# Fitting an antibody Fv to an XRE family regulator

The starting design was an antibody Fv set against an XRE family transcriptional regulator from Adonisia turfae CCMR0082, possibly just one domain of that protein. All structures and binding outcomes here came from prediction, and none were measured.

Target sequence: MIIFRIAEIMTRYKVTVADLANELEIQPNTVSQWRVGKSKPSIDKLNRIMNAIEDIGDSQQLELFPLNINDILSWKTEKQQKAS

Starting design: VH: EVQLQESGAELVRPGTSVKMSCKAAGYDFTKYDYGWVKQRPGHGLEWIGDIDLDFDLINYNEKFKGKATLTADTSSSTAYMQLSSLTSEDSALYYCARYRFPGNQLKLYWGQGTLVTVSA VL: DIVMTQSPASLSASVGETVTITCRASENVEKFLTWYQQKQGKSPQLLVYNGNKLAEGVPSRFSGSGSGTQFSLKINSLQPEDFGSYYCQHYFLAPATFGTGTKLEIK

The predicted pose of the binder on its target:
């Protein structure tokens, strides 16, 4: 299962719903729905989202924790779920 | 100047489907979002959902999942909404709206509305 | 769902008066709130977005204020064309619910 972890990323880099929605030029409710896990963007949009966060995210946090695709997406298999 | 032309009024039977259209005039159809709103006398305005063609997103009000299906045809610059399994509760005026949320400015335009009457 | 409650439901006023309409959200919607005007037989028209930003072409006698759960629309020096219905709508989470509406009538 692939998990979209935008909520953690927005918190880490101090990006609000308003900030991200403005940068991407999309509705705030779309970003809010991503954050609460009710929807996900298509895979081909991830580059725009990552670039937006890199452009508007807290510079100190970005220096300490460079943005990585593994931070925004995670893969959890049935084997990993059973081992918990 | 933006104009949204919605399809004409519909008189339909319960249990059938209806597909209404919202044709955008002008440039860059795929640059904008297209939303749909239901208005019934005494029930106010209800947001049904929207389609974001630039980001390839469709958002539904959960109340309308299974009832409404949003699509778009870029070659004709037309957004569509289909309502299925019609009942008298679906009799309403349906608006489309075109919008884009750029920076600190919201630009939002409404169509004239499509009246749907569901009659036994 | 976030419930939007408008007050008053109806209001009578004279040309030249100043009126205030309120909108209360059941949950924090930050500043993601719009105000619309709808005249009889017409589609809604945008007045205010982001709580306090005046839409293009809207007269400066209109103003919006508030954030979080409490918002107001103020109309200074009412004109004959200002009578009609007013709606708020949040766009913070889906569904983007509308307020219950306020009908503004001539006294």
């Amino acid at each position: 299962m692939i998990i979209f972890r935008i909520a953690e990323i927005m918190t880490r880099y101090k990006v609000t719903v308003a900030d991200l929605a403005n940068e991407l030029e999309i509705q705030p409710n779309t970003v809010s729905q991503w954050r609460v896990g009710k929807s996900k963007p298509s895979i081909d949009k991830l580059n725009r989202i990552m670039n937006a966060i890199e452009d508007i995210g807290d510079s100190q946090q970005l220096e300490l924790f460079p943005l990585n695709i593994n931070d925004i997406l995670s893969w959890k298999t049935e084997k990993q779920q059973k081992a918990s | 100047e933006v104009q949204l032309q919605e399809s004409g009024a519909e008189l339909v039977r319960p249990g059938t489907s209806v597909k209404m259209s919202c044709k955008a005039a002008g440039y860059d159809f795929t640059k904008y979002d297209y939303g749909w709103v239901k208005q019934r006398p005494g029930h106010g305005l209800e947001w049904i959902g929207d389609i974001d063609l630039d980001f390839d997103l469709i958002n539904y009000n959960e109340k309308f999942k299974g009832k409404a299906t949003l699509t778009a045809d870029t070659s004709s610059s037309t957004a569509y909404m289909q309502l299925s399994s019609l009942t008298s509760e679906d009799s309403a005026l349906y608006y489309c709206a075109r919008y884009r949320f750029p920076g600190n400015q919201l630009k939002l335009y409404w169509g004239q509305g499509t009246l749907v009457t569901v009659s036994a | 769902d976030i419930v939007m409650t408008q007050s008053p439901a109806s209001l009578s006023a004279s040309v030249g008066e100043t009126v205030t309409i309120t909108c209360r959200a059941s949950e924090n919607v930050e500043k993601f709130l719009t105000w619309y005007q709808q005249k009889q037989g017409k589609s809604p028209q945008l007045l205010v977005y982001n709580g306090n930003k005046l839409a293009e072409g809207v007269p400066s006698r209109f103003s919006g204020s508030g954030s979080g759960t409490q918002f107001s629309l103020k109309i200074n020096s009412l004109q004959p064309e200002d009578f009609g219905s007013y709606y708020c709508q949040h766009y913070f989470l889906a569904p983007a619910t509308f307020g219950t509406g306020t009908k503004l009538e001539i006294k």

Antibody residues carry H: for the heavy chain or L: for the light, and are numbered sequentially along each chain rather than by an antibody scheme. Residues without a prefix belong to the target.

In CDR-H2, H:Phe55 sat among Leu24, Ile26, Trp34, Lys45, Arg48 and Ile49, while H:Asp54 formed a salt bridge with Arg48. CDR-H3 lay along the loop from Glu25 to Gln27, with H:Arg100 pairing with Glu25. On the light chain, L:Phe32 covered Val17, Ala18 and Pro28, and the backbone of CDR-L3 hydrogen-bonded to Asn29, Ser32 and Gln33.

A script chose the mutations, and each trial was built on the running best and compared with it.

## CDR-H2 and CDR-L3

Trial 1 combined H:L57E with L:L93I and was predicted to be tolerated, ranking about level with the start. The glutamate kept the leucine's contact with Thr30 and added a hydrogen bond to Trp34. The isoleucine reached beyond Ser32 to Gln33 and Val36. These and a few new contacts elsewhere brought no net benefit, so neither mutation was kept.

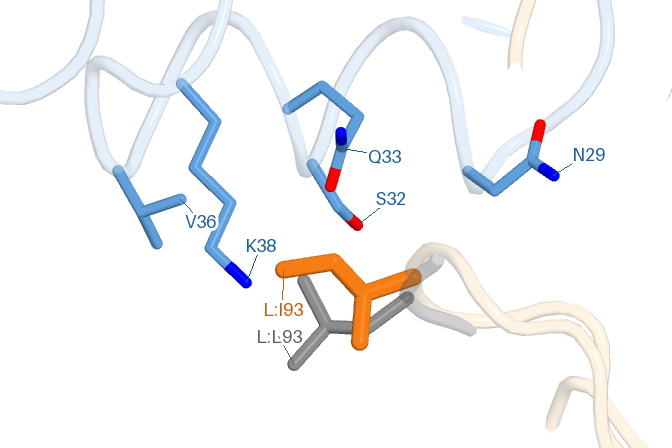
L:L93I near Ser32, Gln33 and Val36, with the old side chain in gray, the new one in orange and target residues in blue. The close-ups each come from a single predicted structure, whose polar contacts are dashed; a bond that most other predictions lack is treated as absent in the text.

Trial 2 made H:F55D, H:D56Y, L:Y91I and L:L93N, and computed binding went down. The variant could not be placed reliably on the target, leaving its contacts unknown. Previously, H:Asp56 had been near the like-charged Asp44, L:Tyr91 against Pro28 and L:Leu93 against Ser32. The likeliest culprit was H:F55D, which put a small, charged group where a ring had occupied a largely hydrophobic site, though the other mutations may have contributed. The start remained the running best.

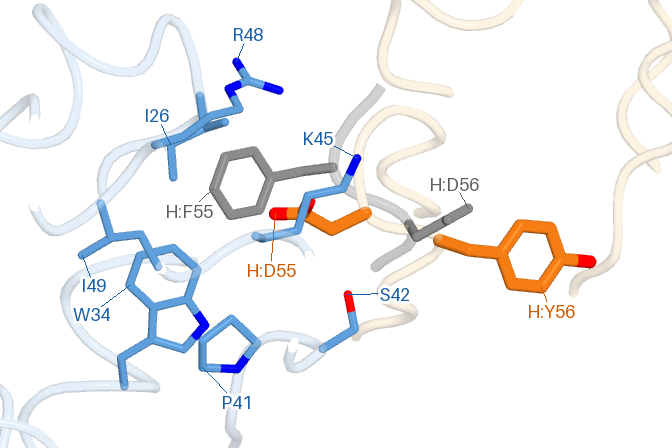
H:F55D and H:D56Y laid onto the earlier design's pose, near Ile26, Trp34, Lys45, Arg48 and Ile49.

## CDR-H3 and the surface around Gln27

Trial 3 tested H:P102K alone, and it was predicted to boost binding. The proline had made no consistent contact, whereas the lysine lay against Glu25. The backbone of H:Asn104 also gained a hydrogen bond to Asn22. A positive side chain plausibly suited the acidic neighbor, and removing proline may have let the loop settle differently. This became the running best.

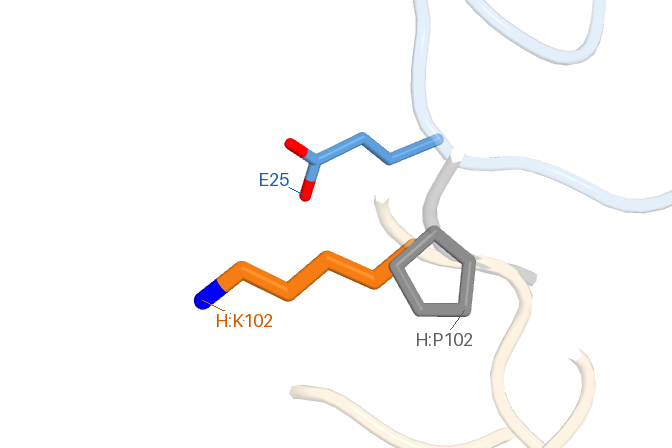
H:P102K beside Glu25.

In trial 4, H:L57Q, H:F101Y and L:A96L together were expected to enhance affinity. H:Leu57 had only grazed Thr30, but glutamine rested against Thr30 and Trp34 and hydrogen-bonded to the latter. H:Phe101 had touched Gln27 and Pro28, and tyrosine kept Pro28 while extending to Ala21 and Asn22. L:Leu96 made firmer contact with Asn29 than the small alanine had.

A closer fit at these sites may explain the gain, but no single mutation could be credited. Glutamate at H:57 had also bonded to Trp34 in trial 1, without an overall improvement. All three mutations were carried forward.

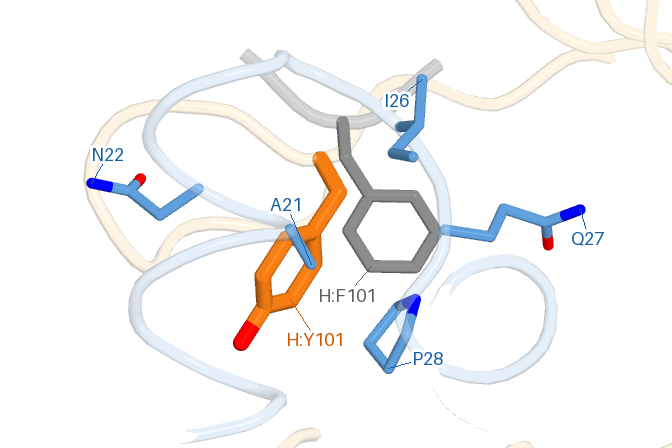
H:F101Y among Ala21, Asn22, Ile26, Gln27 and Pro28.

Trial 5 introduced H:D33N, H:N59S, H:R100D and L:L96Q, a set predicted to be damaging. H:Asn33 and L:Gln96 preserved their predecessors' packing, and both added hydrogen bonds to Gln27, with the glutamine also bonding to Asn29. However, the shorter H:Ser59 lost the hydrogen bond to Thr30, and H:Asp100 gave up the salt bridge to Glu25. Those losses, including a charge reversal near an acidic residue, probably outweighed the new bonds. The set was dropped.

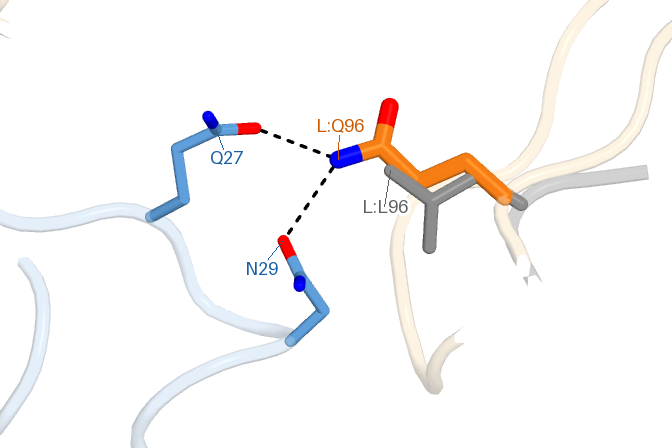
L:L96Q next to Gln27 and Asn29.

Trial 6, with H:Y99L, H:G103N, H:L108A and L:N52D, ranked higher. H:Tyr99 had leaned on Gln27 and hydrogen-bonded to it, while leucine hardly reached it. H:Asn103 retained the glycine's backbone hydrogen bond to Asn22. Neither H:108 nor L:52 engaged the target before or after. The contacts did not explain the improvement, though they suggested the tyrosine's bond was dispensable. All four mutations entered the running best.

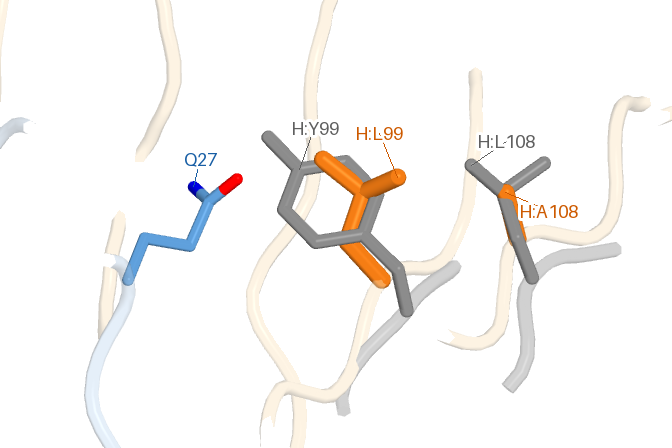
H:Y99L and H:L108A, shown with Gln27.

## The aromatic contacts and CDR-L3

Trial 7 brought together H:F55R, H:Y101F, L:L93V and L:L96H, and was expected to reduce affinity sharply. No dependable binding arrangement emerged. In the running best, H:Tyr101 had spanned Ala21, Asn22, Ile26 and Pro28, L:Leu93 had met Ser32 and Gln33, and L:Leu96 had met Asn29.

Phenylalanine at H:101 had been compatible with a bound pose earlier, so suspicion fell mainly on H:F55R. It replaced the ring with a positive charge at a hydrophobic site bordered by Lys45 and Arg48. As in trial 2, the accompanying mutations kept this an inference. None were retained.

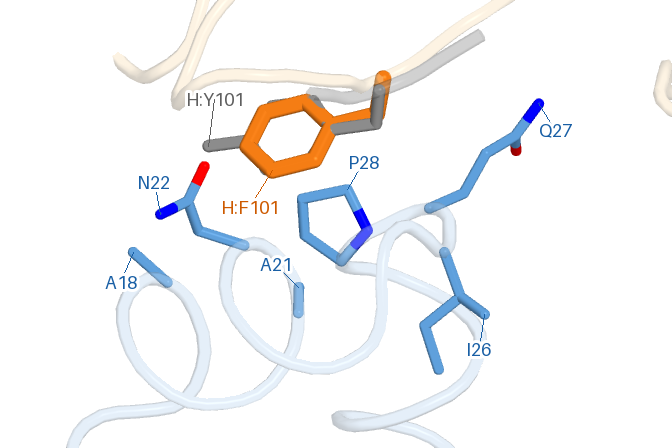
H:Y101F with Ala18, Ala21, Asn22, Ile26, Gln27 and Pro28.

Trial 8 paired H:Q105K with L:L93I and left computed binding about the same. Neither glutamine nor lysine at H:105, in CDR-H3, had a lasting contact with the target. Isoleucine at L:93 kept Ser32 but traded Gln33 for Val36, apparently an even exchange. The running best stood.

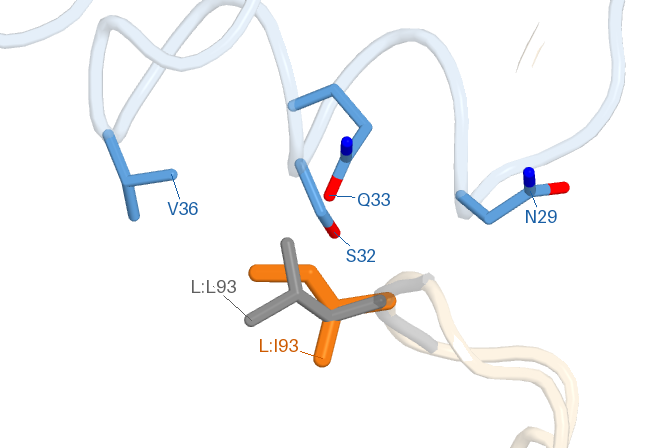
L:L93I with Asn29, Ser32, Gln33 and Val36.

For trial 9, H:D52A accompanied L:L93I, and the pair was predicted to be tolerated. In CDR-H2, H:Asp52 had brushed Ile26, and alanine brushed Thr30 instead. The isoleucine again swapped Gln33 for Val36. Elsewhere, H:Asp50 gained a hydrogen bond to Asn29 and H:Leu99 settled against Gln27, while H:Asn104 lost its packing with Asn22. The reshuffle offered no advantage and was not adopted.

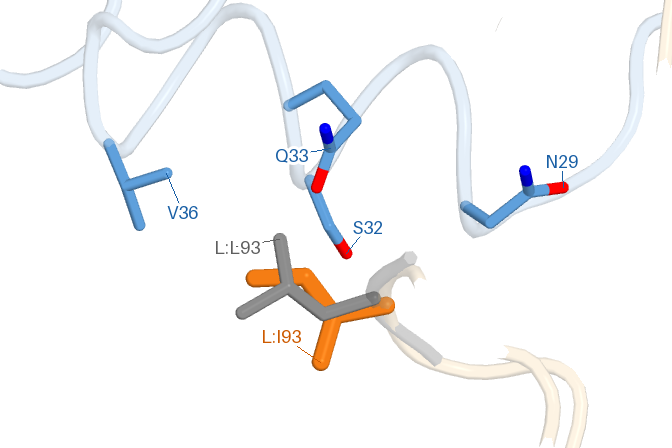
L:L93I beside Ser32 and Val36, with Asn29 and Gln33 also drawn.

Trial 10 isolated L:L93I, which ranked neither higher nor lower to any clear degree. With the same shift from Gln33 to Val36 and Ser32 still in contact, this spot seemed to accept either similarly sized hydrophobic side chain. Leucine stayed.

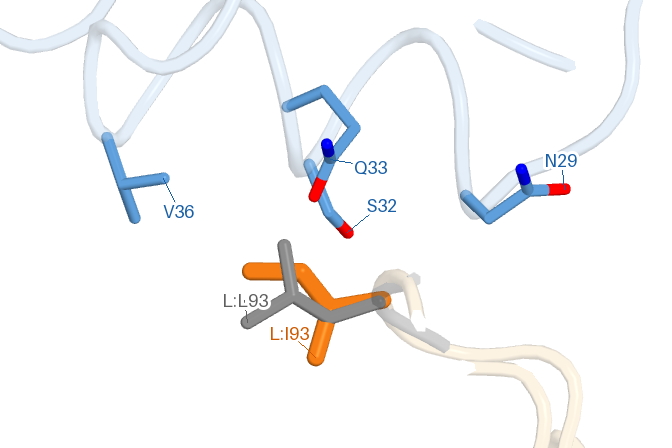
L:L93I and the target residues Asn29, Ser32, Gln33 and Val36.

## The margins of the interface

Trial 11 tried H:Q105K by itself, and predicted binding was essentially unchanged. Like the glutamine, the lysine found no regular partner. Unlike the one added at H:102, this positive charge apparently had no acidic target residue within reach, and it was not kept.

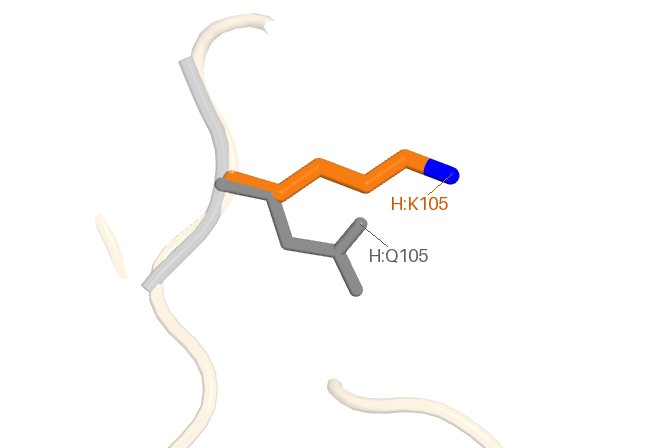
H:Q105K, with no target residue close enough to be drawn.

With H:L53P and L:K31E in trial 12, computed binding went up. H:53, in CDR-H2, stayed clear of the target, and L:31, in CDR-L1, only skimmed Ala18 with either charge. The differences appeared elsewhere. H:Lys102 formed a salt bridge with Glu25, H:Asp50 hydrogen-bonded to Asn29, and H:Asn104 exchanged packing against Asn22 for an additional hydrogen bond. H:Asp54 lost its backbone bond to Lys45.

The effect was probably indirect, perhaps through proline restraining CDR-H2 or glutamate altering the local charge. Both mutations were carried forward.

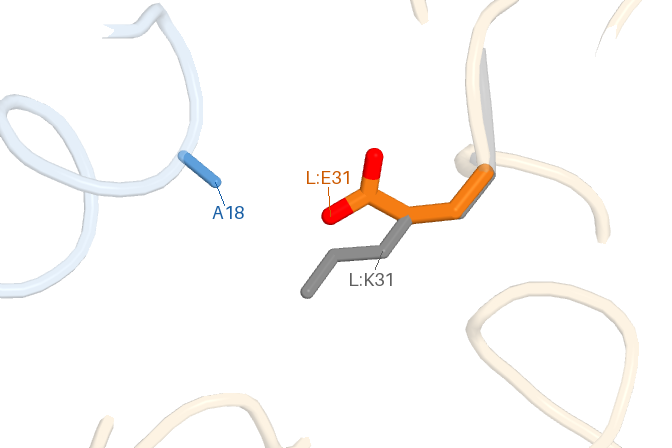
L:K31E near Ala18.

## CDR-H2 and the light-chain loops

Trial 13 made H:D56T, which was predicted to be neutral. The aspartate had been close to the like-charged Asp44 but had also formed a salt bridge with Lys45. Threonine only lightly touched Ser42 and Lys45. Removing a repulsion and an attraction together may have canceled out, and aspartate was retained.

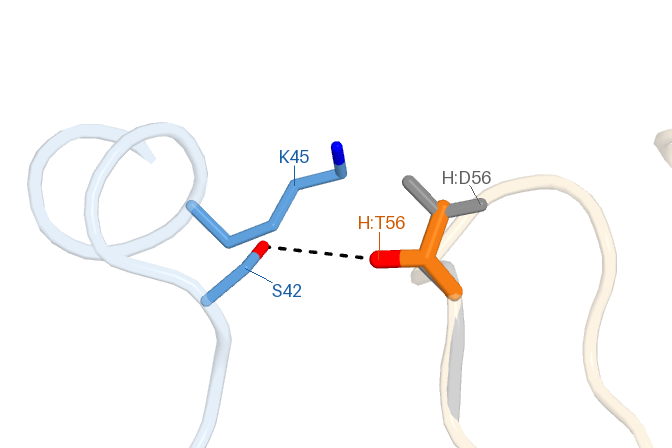
H:D56T near Ser42 and Lys45.

Trial 14 applied L:L93I to the updated running best, and the two ranked about equally. Isoleucine once more touched Ser32 and Val36 where leucine had touched Ser32 and Gln33. The intervening mutations had not made that trade worthwhile, so it was set aside.

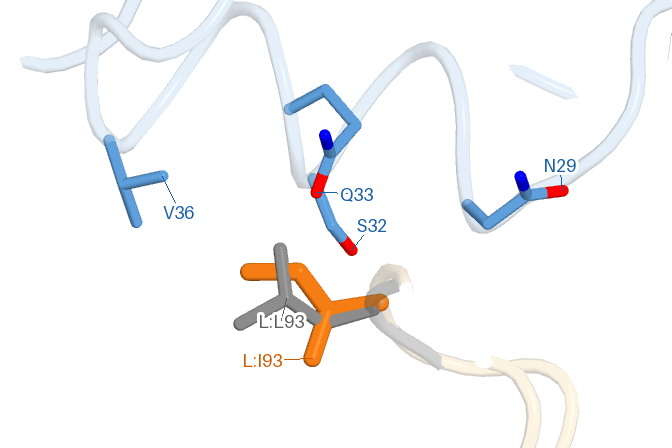
L:L93I alongside Asn29, Ser32, Gln33 and Val36.

Trial 15 combined H:D52A, L:K53S and L:L93I, with little effect on computed binding. Alanine lost the aspartate's faint contact with Ile26, L:53 in CDR-L2 remained away from the target, and isoleucine made its usual trade. H:Asp33 and H:Leu99 gained contacts with Gln27, and H:Asp54 recovered its bond to Lys45, yet these brought no predicted benefit. The running best was unchanged.

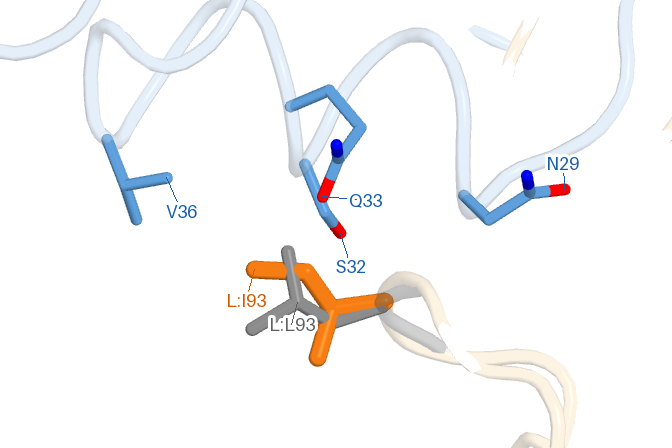
L:L93I shown against Asn29, Ser32, Gln33 and Val36.

## The whole interface

The overall best was the design from trial 12, which ranked far higher than the start and had a confidently predicted interface. It carried H:L53P, H:L57Q, H:Y99L, H:F101Y, H:P102K, H:G103N, H:L108A, L:K31E, L:N52D and L:A96L.

Final design: VH: EVQLQESGAELVRPGTSVKMSCKAAGYDFTKYDYGWVKQRPGHGLEWIGDIDPDFDQINYNEKFKGKATLTADTSSSTAYMQLSSLTSEDSALYYCARLRYKNNQLKAYWGQGTLVTVSA VL: DIVMTQSPASLSASVGETVTITCRASENVEEFLTWYQQKQGKSPQLLVYNGDKLAEGVPSRFSGSGSGTQFSLKINSLQPEDFGSYYCQHYFLAPLTFGTGTKLEIK

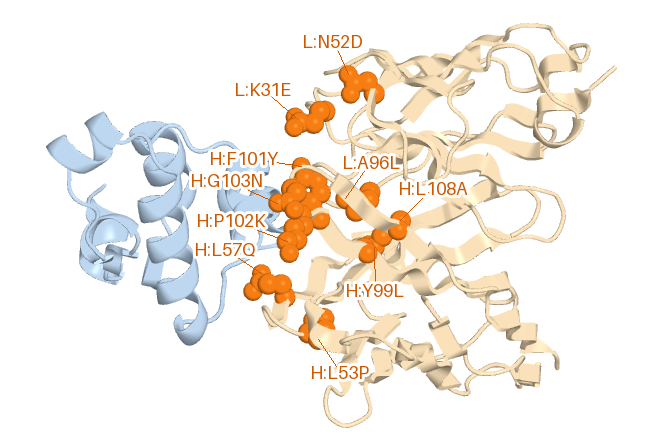
The final complex, with the target in pale blue, the binder in pale orange and side chains that differ from the start as orange spheres.

The predictions favored an aromatic anchor at H:55, against Leu24, Ile26, Trp34 and Ile49, with more rings around Pro28 from H:Tyr101, L:Phe32 and L:Tyr91. They also favored complementary charges: H:Arg100 and H:Lys102 for Glu25, H:Asp54 for Arg48 and L:Glu30 for Arg35. Of the adopted mutations, only H:P102K was predicted to be advantageous in a trial of its own.

The preferred polar contacts came from amides long enough to reach their partners, with H:Gln57 bonding to Trp34 and the Lys40 backbone, H:Asn59 to Thr30 and H:Asn104 to Asn22. CDR-L3 followed Asn29, Ser32 and Gln33 through backbone hydrogen bonds, supported by leucine at L:96 and either leucine or isoleucine at L:93. The substitutions tried at H:52, H:56 and H:105 made little difference.

The changes to avoid, judging from the combinations that ranked lower, were a charge of either sign at H:55, an acid at H:100 and a shortened side chain at H:59. Extra hydrogen bonds alone did not reliably improve predicted binding.